The target is the bacterial immunity protein Imm1.

Target sequence: MVESWVINDGGTVPVSSEVVLETLRARVDRRQLETWLSSSLGRSLAFVTNTDRAMVMLLRQDGDPGEHAVEPGAVGSSEGFVLSNGQHDEYPDEDTVPIGEAFRIVEHIVNAGSWPADARWAVDR

Starting minibinder sequence: MRRLRSEDFVLPDDIEEVELRVDEDGNIVLTLFLPDGSEEYLSDNPAAAHAAYLKGRRKVRELREAQ

Predicted starting complex, target first:
């Protein structure tokens, strides 16, 4: 069984990774900076961006502290992560990745169900 | 119980542990464990709750490393 993904506020029909990336890019352009996807196996994937960097988080189920993409060794913090509830968040740079890397990671998770082998992530459980 | 708001959220200097959970009503709850009790925060946004959780985990780690 291939795992399928739905964009949470984009309908109930599973989407391809190509459609996911098109949607994410369009949302970034219009300043909709937080996107969630849900999988047929009950997993959730978050993409939260400030247009330059993104926090990418993968959850096994509701309430799971989850796993998130990291950039080991990055120093400092970035602001501008505006959430759907209007809240403005700041993340340490090490807990985010450049937005291009975030797109690559999201594409791979949607296609293969796992972090890319050459990505780095932390387990937050 | 307080609502989790990033502009008002301040981590105590004596935090011992942090927990993220979903209660029986489906609410996201962040718990800070202190020497004399705990503080609970309700969140209406999973990403905001996770961000606060990571900040809490970092603070706990830093305090333990300073010991």
């Amino acid at each position: 069984m291939v795992e399928s993904w739905v964009i949470n506020d984009g309908g109930t029909v599973p989407v391809s990774s190509e459609v996911v990336l098109e949607t994410l890019r369009a949302r970034v352009d219009r300043r909709q900076l937080e996107t969630w996807l849900s999988s047929s196996l009950g997993r959730s994937l978050a993409f939260v961006t400030n247009t330059d960097r993104a926090m990418v988080m993968l959850l096994r189920q509701d309430g799971d502290p989850g796993e998130h993409a990291v950039e080991p060794g990055a120093v400092g913090s970035s602001e501008g992560f505006v959430l759907s509830n209007g809240q403005h968040d700041e993340y340490p740079d090490e807990d985010t990745v450049p937005i291009g890397e975030a797109f690559r990671i999201v594409e791979h998770i949607v296609n293969a169900g796992s972090w890319p082998a050459d990505a780095r992530w932390a387990v937050d459980r | 119980m307080r609502r989790l708001r990033s502009e008002d959220f301040v981590l105590p200097d004596d935090i011992e542990e942090v927990e993220l959970r979903v209660d029986e009503d489906g609410n996201i709850v962040l718990t800070l464990f202190l020497p004399d009790g705990s503080e609970e925060y309700l969140s209406d946004n999973p990403a905001a709750a996770h961000a606060a959780y990571l900040k809490g985990r970092r603070k706990v780690r830093e305090l333990r490393e300073a010991q």

All structures and outcomes described here are computed predictions, and none has been measured in an experiment.

What does H50F, in the binder's helix, do to the starting design?

Result: Predicted affinity is lower, and the starting design remains the baseline. H50 rests against target M57 and P65 and hydrogen bonds to the P65 backbone. Phenylalanine keeps a ring but cannot make that bond, which may explain the loss, although the mutant cannot be placed reliably on the target.

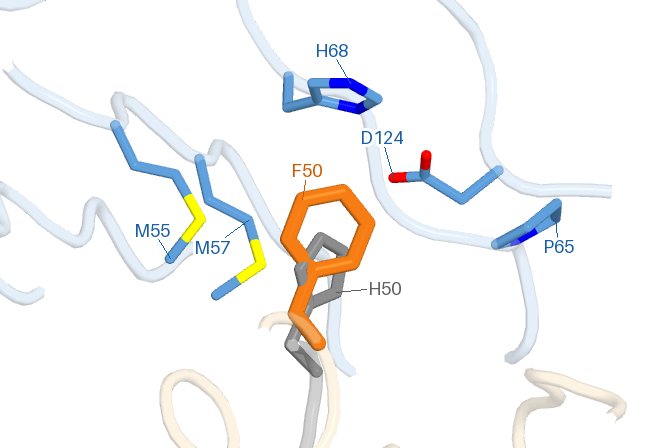
H50F is shown with target M57, P65 and H68, with the old side chain gray, the new one orange and the target's residues blue. In every panel, a dashed line is a polar contact in that particular model; the discussion ignores those that don't recur across predictions.

What happens with N45P, in the loop just before that helix?

Result: The modelled interaction gets much weaker, so the mutation is dropped. N45 hydrogen bonds to target E34 and S84 while lying against L83 and N85. No dependable complex emerges with proline, which lacks the side-chain amide for such bonds and may also distort the loop.

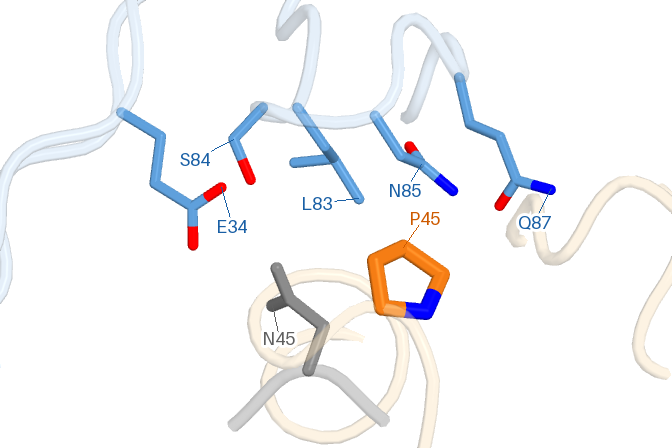
N45P is shown among target E34, L83, S84 and N85.

How does the binder respond to Y53R, further along the helix?

Result: This mutation is expected to reduce affinity sharply and is not kept. Y53 lies against target P65 and D124 and hydrogen bonds to the D124 backbone. The arginine mutant's position is uncertain, but a flexible, charged chain is plausibly a poor substitute for an aromatic ring against proline.

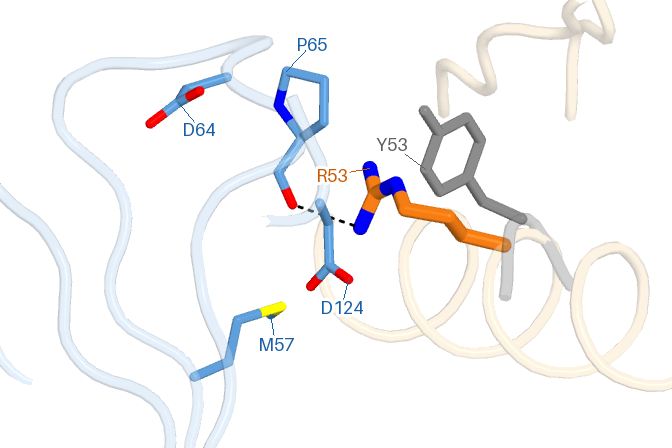
Y53R appears beside target D64, P65 and D124.

What about A48Q, near the start of the helix?

Result: Predicted affinity is higher, and this design becomes the baseline. A48 only grazes target L83, Q87 and D89, whereas the longer glutamine settles against L83 and hydrogen bonds to Q87. The backbone of binder S6 also gains a bond to target Q87. These additions seem to outweigh the contacts lost between binder N45 and target N85 and between binder A47 and target L83.

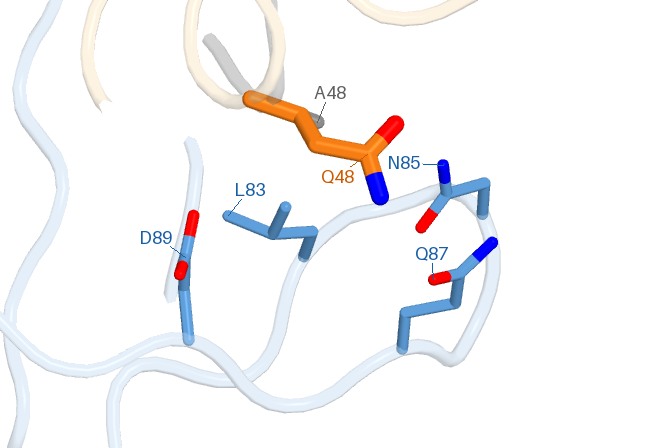
A48Q is drawn with target L83, Q87 and D89.

What is the effect of P46G, in the helix's first turn?

Result: Predicted affinity falls steeply, so proline stays. P46 sits against target W36, a favorable pairing of a proline ring with an aromatic side chain. Glycine offers no such surface and tends to loosen helices. Either effect could matter, though the mutant has no clear placement on the target.

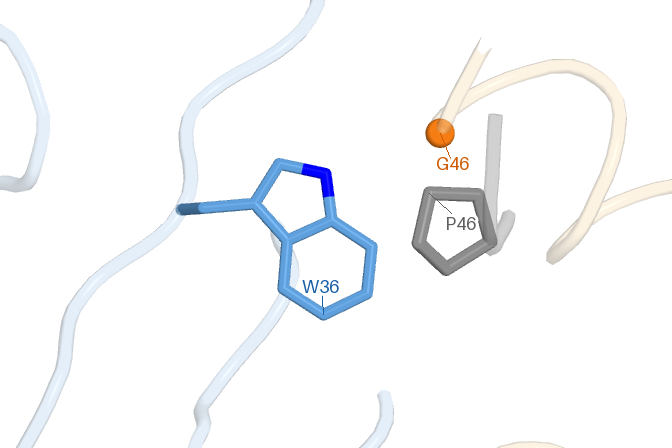
P46G is shown next to target W36.

What does N27D do in the binder's second strand?

Result: The modelled interaction is essentially unchanged, and the baseline stays as it is. Neither asparagine nor aspartate makes a lasting contact with the target here. Binder V22 loses its contact with target G63, apparently at little cost.

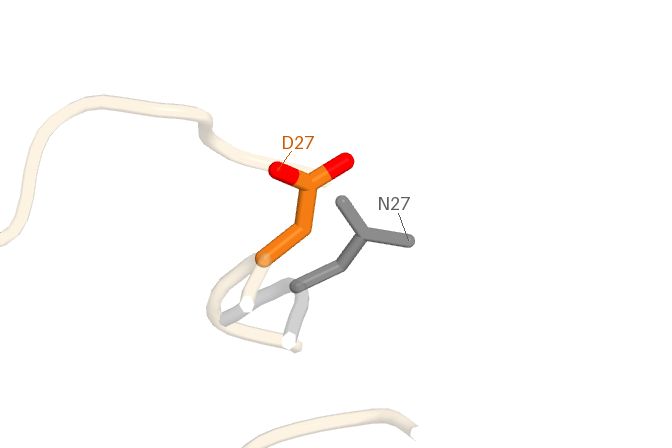
N27D is shown with no target residue near enough to draw.

And the combination N27D/K55R, which adds a mutation in the helix?

Result: The pair is expected to enhance affinity, and both mutations enter the baseline. Since N27D alone makes little difference, K55R probably matters, by itself or together with D27. The contacts do not explain the gain: K55 only brushes target D89 and E90, and neither R55 nor D27 touches the target consistently.

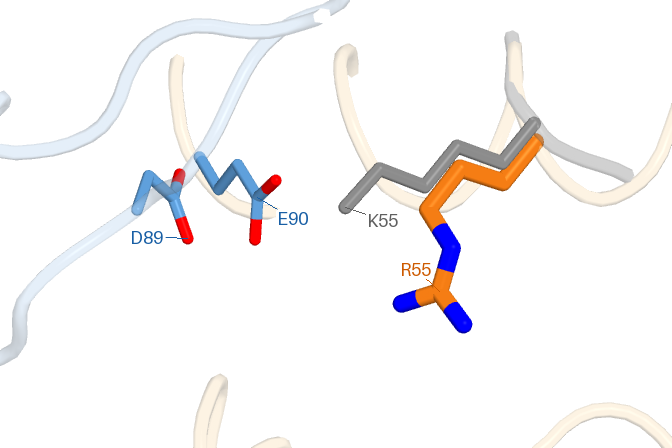
K55R appears with target D89 and E90.

What comes of N45H/P46M, where the loop meets the helix?

Result: Predicted affinity is far lower, and neither mutation is carried forward. The design replaces both the asparagine that bonds to target E34 and S84 and the proline that meets target W36. The larger side chains may fit this junction poorly, but the modelled complex is unreliable and their effects cannot be separated.

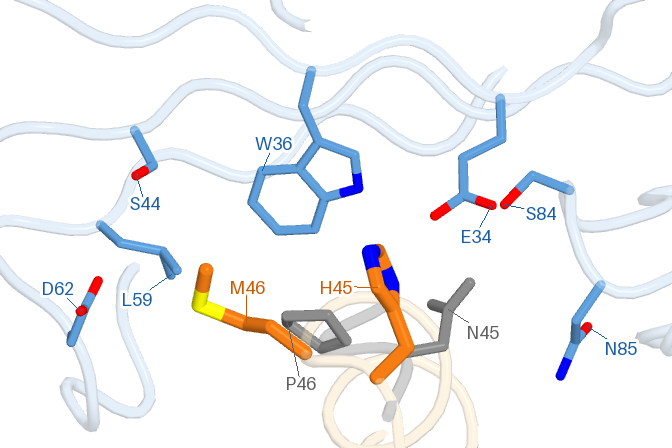
N45H/P46M is shown with target E34, W36, S84 and N85.

How does L54R, in the middle of the helix, fare?

Result: The modelled interaction gets much stronger, making this the new baseline. Leucine simply lies against target H68 and D124. Arginine keeps both contacts and adds a hydrogen bond to H68 and a salt bridge with D124, so its positive tip appears well matched to this polar, acidic patch. Elsewhere, binder D44 picks up a hydrogen bond to target N85.

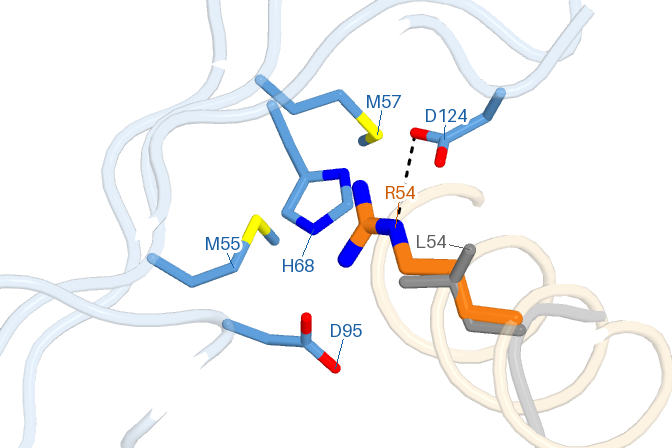
L54R is drawn among target H68, D95 and D124.

What follows from L20E, in the binder's first strand?

Result: A large drop in affinity is predicted, and leucine is retained. L20 has only a glancing contact with target G63, and the mutant has no trustworthy placement, so contacts explain little. Glutamate might be repelled by nearby target D64, or it might destabilize the binder's own fold.

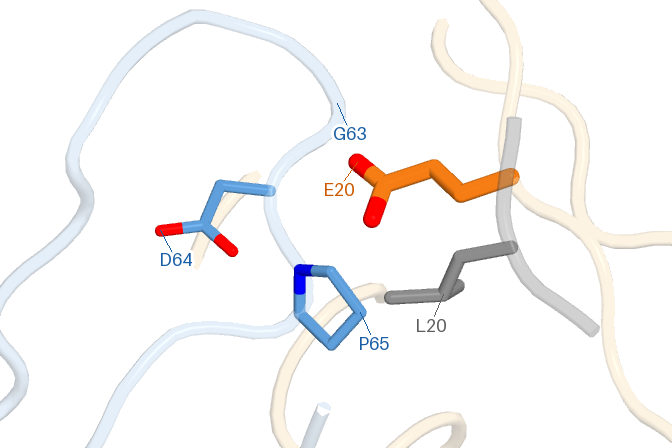
L20E is shown near target G63, D64 and P65.

What does V22N/D44N, in that strand and the loop before the helix, do?

Result: Predicted affinity is about the same, and the pair is not adopted. Binder position 22 trades contact with target D62 for a hydrogen bond to the G63 backbone. N44 bonds to target N85 just as D44 does, suggesting that this contact needs no negative charge.

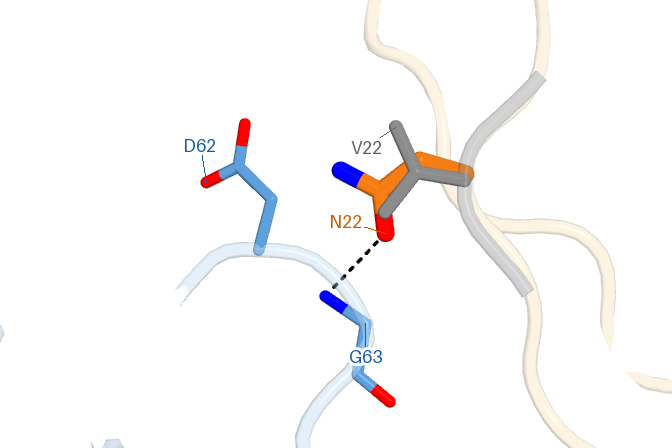
V22N appears beside target D62 and G63.

What happens with A51I, on the helix face that meets the target?

Result: The modelled interaction gets weaker, so alanine stays. Isoleucine keeps alanine's contact with target Y91 and also reaches M55, while binder S6 gains a bond to target Q87. However, binder H50 shifts its hydrogen bond from the backbone of target P65 to that of D64, binder R57 loses its bond to target D124, and binder R58 loses its salt bridge with target E94. The extra bulk seems to nudge the helix out of position.

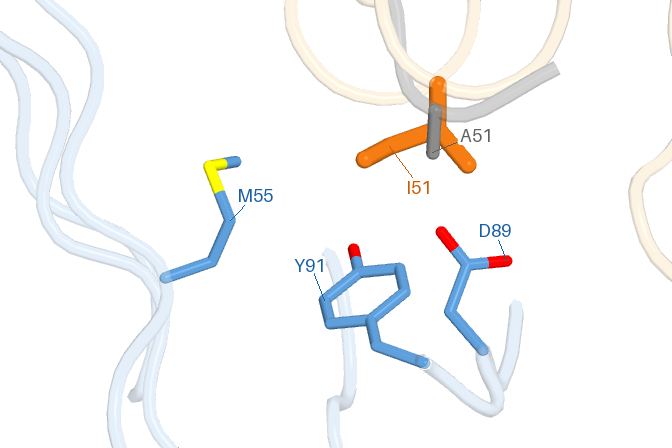
A51I is shown with target M55, D89 and Y91.

How does R57Y, later in the helix, compare with the baseline?

Result: It is expected to reduce affinity and is set aside. R57 hydrogen bonds to the backbone of target D124, whereas tyrosine finds no stable partner. Arginine's length and flexibility probably help it reach that backbone.

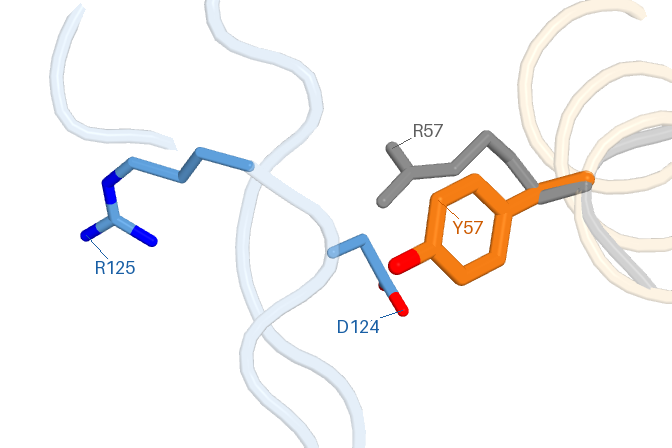
R57Y is drawn beside target D124 and R125.

What about V60I, one helical turn further on?

Result: Predicted affinity hardly moves, and the baseline keeps valine. Neither side chain engages the target in a sustained way, which fits the lack of effect from this conservative swap.

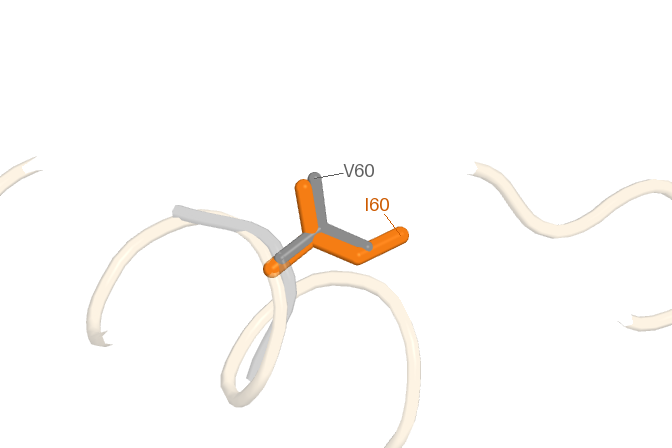
V60I is shown without target residues, as none lies close enough.

What is the effect of R54E, back in the middle of the helix?

Result: Predicted affinity is much lower, and arginine stays in the baseline. R54 lies against target H68 and D124, with a hydrogen bond to the first and a salt bridge to the second. The mutant cannot be positioned with any certainty, but glutamate cannot form that salt bridge and is probably repelled by D124. Arginine, leucine and glutamate fall in that order, suggesting that charge matters a great deal here.

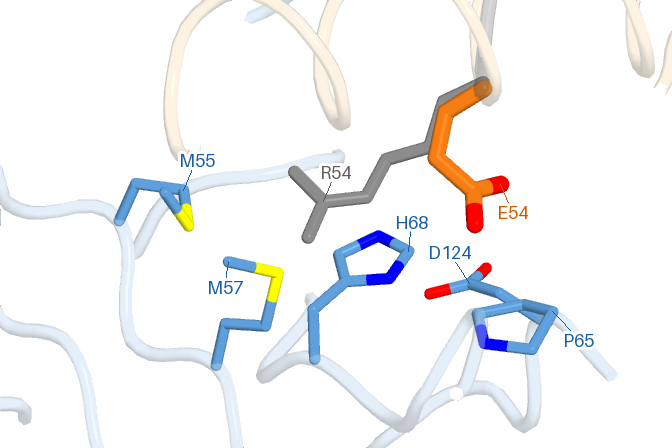
R54E is laid onto the baseline's pose, with target M57, H68 and D124 drawn.

What does Y53H do at the neighboring helix position?

Result: The modelled interaction is about as strong as before, so tyrosine remains. Both rings rest against target P65, and in the mutant binder R57 gains a hydrogen bond to the backbone of target R125. Set beside Y53R, this suggests that position 53 needs a flat ring more than it needs tyrosine itself.

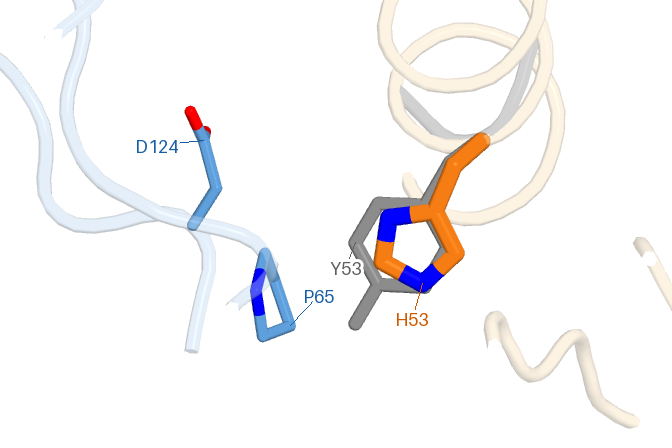
Y53H appears with target P65 and D124.

How does N45R, in the loop leading into the helix, fare?

Result: This mutation is expected to reduce affinity greatly, and asparagine is kept. Arginine still touches target N85 but gives up the hydrogen bonds to E34 and S84 and the contact with L83. Binder D44 also loses its bond to target N85, and binder S6 its bonds to target Q87 and D89, while binder L20 gains a contact with target P65. Although a positive charge might seem to suit target E34, arginine is probably too long for a site that fits a compact amide.

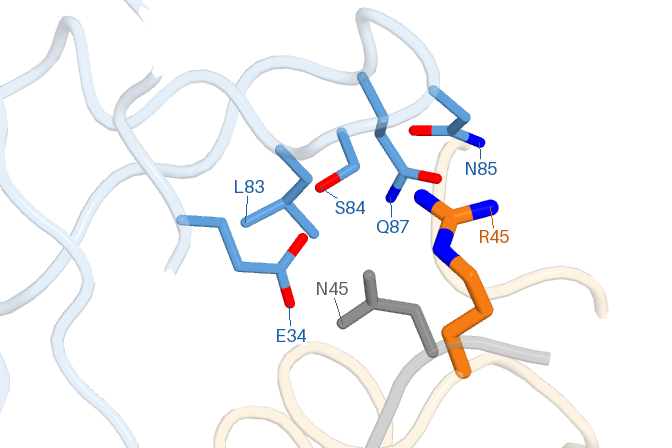
N45R is drawn among target E34, L83, S84 and N85.

What comes of H50Q/R58V, two mutations along the helix?

Result: The modelled interaction gets weaker, and neither mutation is adopted. Q50 preserves histidine's contacts with target M57 and P65, including the backbone hydrogen bond, but no longer touches L59. V58 loses arginine's salt bridges with target E94 and D95 and finds nothing lasting in their place. Elsewhere, binder R54 loses its salt bridge with target D124 and binder N45 its contact with target N85, while the backbone of binder L4 gains a bond to target Q87. The missing salt bridges are a plausible cause, but neither mutation is tested alone.

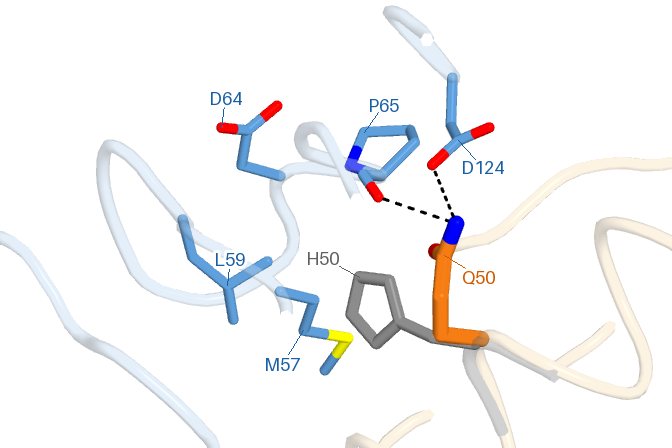
H50Q is shown with target M57, L59 and P65.

Which design is best overall?

The design carrying N27D/A48Q/L54R/K55R comes out on top. Its predicted affinity is far higher than that of the starting design, and its interface is modelled with confidence.

Final minibinder sequence: MRRLRSEDFVLPDDIEEVELRVDEDGDIVLTLFLPDGSEEYLSDNPAQAHAAYRRGRRKVRELREAQ

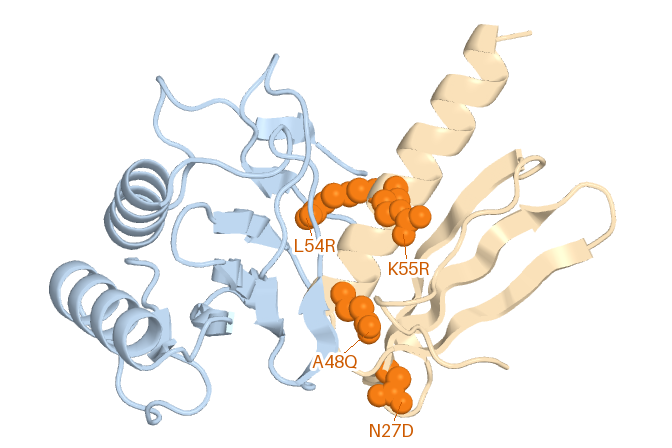
The whole final complex is shown with the target pale blue, the binder pale orange and the side chains that differ from the start as orange spheres.

What does this target want from a binder?

The predictions favor a helix that presents long, positive side chains to the target's acidic residues. Binder R54 is the clearest case, pairing with target D124 and bonding to H68. Binder R57 reaches the backbone of target D124, and binder R58 forms salt bridges with target E94 and D95. Binder R55, carried together with D27, is also favored, though no contact accounts for it.

At the start of the helix, the predictions favor a compact asparagine at binder position 45 for target E34 and S84, a proline at 46 against target W36, and a glutamine at 48 for target L83 and Q87. Around target P65 they favor histidine at binder position 50, where it can both pack and hydrogen bond, and an aromatic ring at 53, either tyrosine or histidine. Binder position 51 appears best kept small against target Y91. Binder S6 and D44 add hydrogen bonds from the loops, and V22N/D44N and V60I are tolerated.

The predictions argue against a negative charge at binder positions 54 or 20, against replacing N45 or P46, and against phenylalanine at 50, extra bulk at 51, arginine at 53 or tyrosine at 57.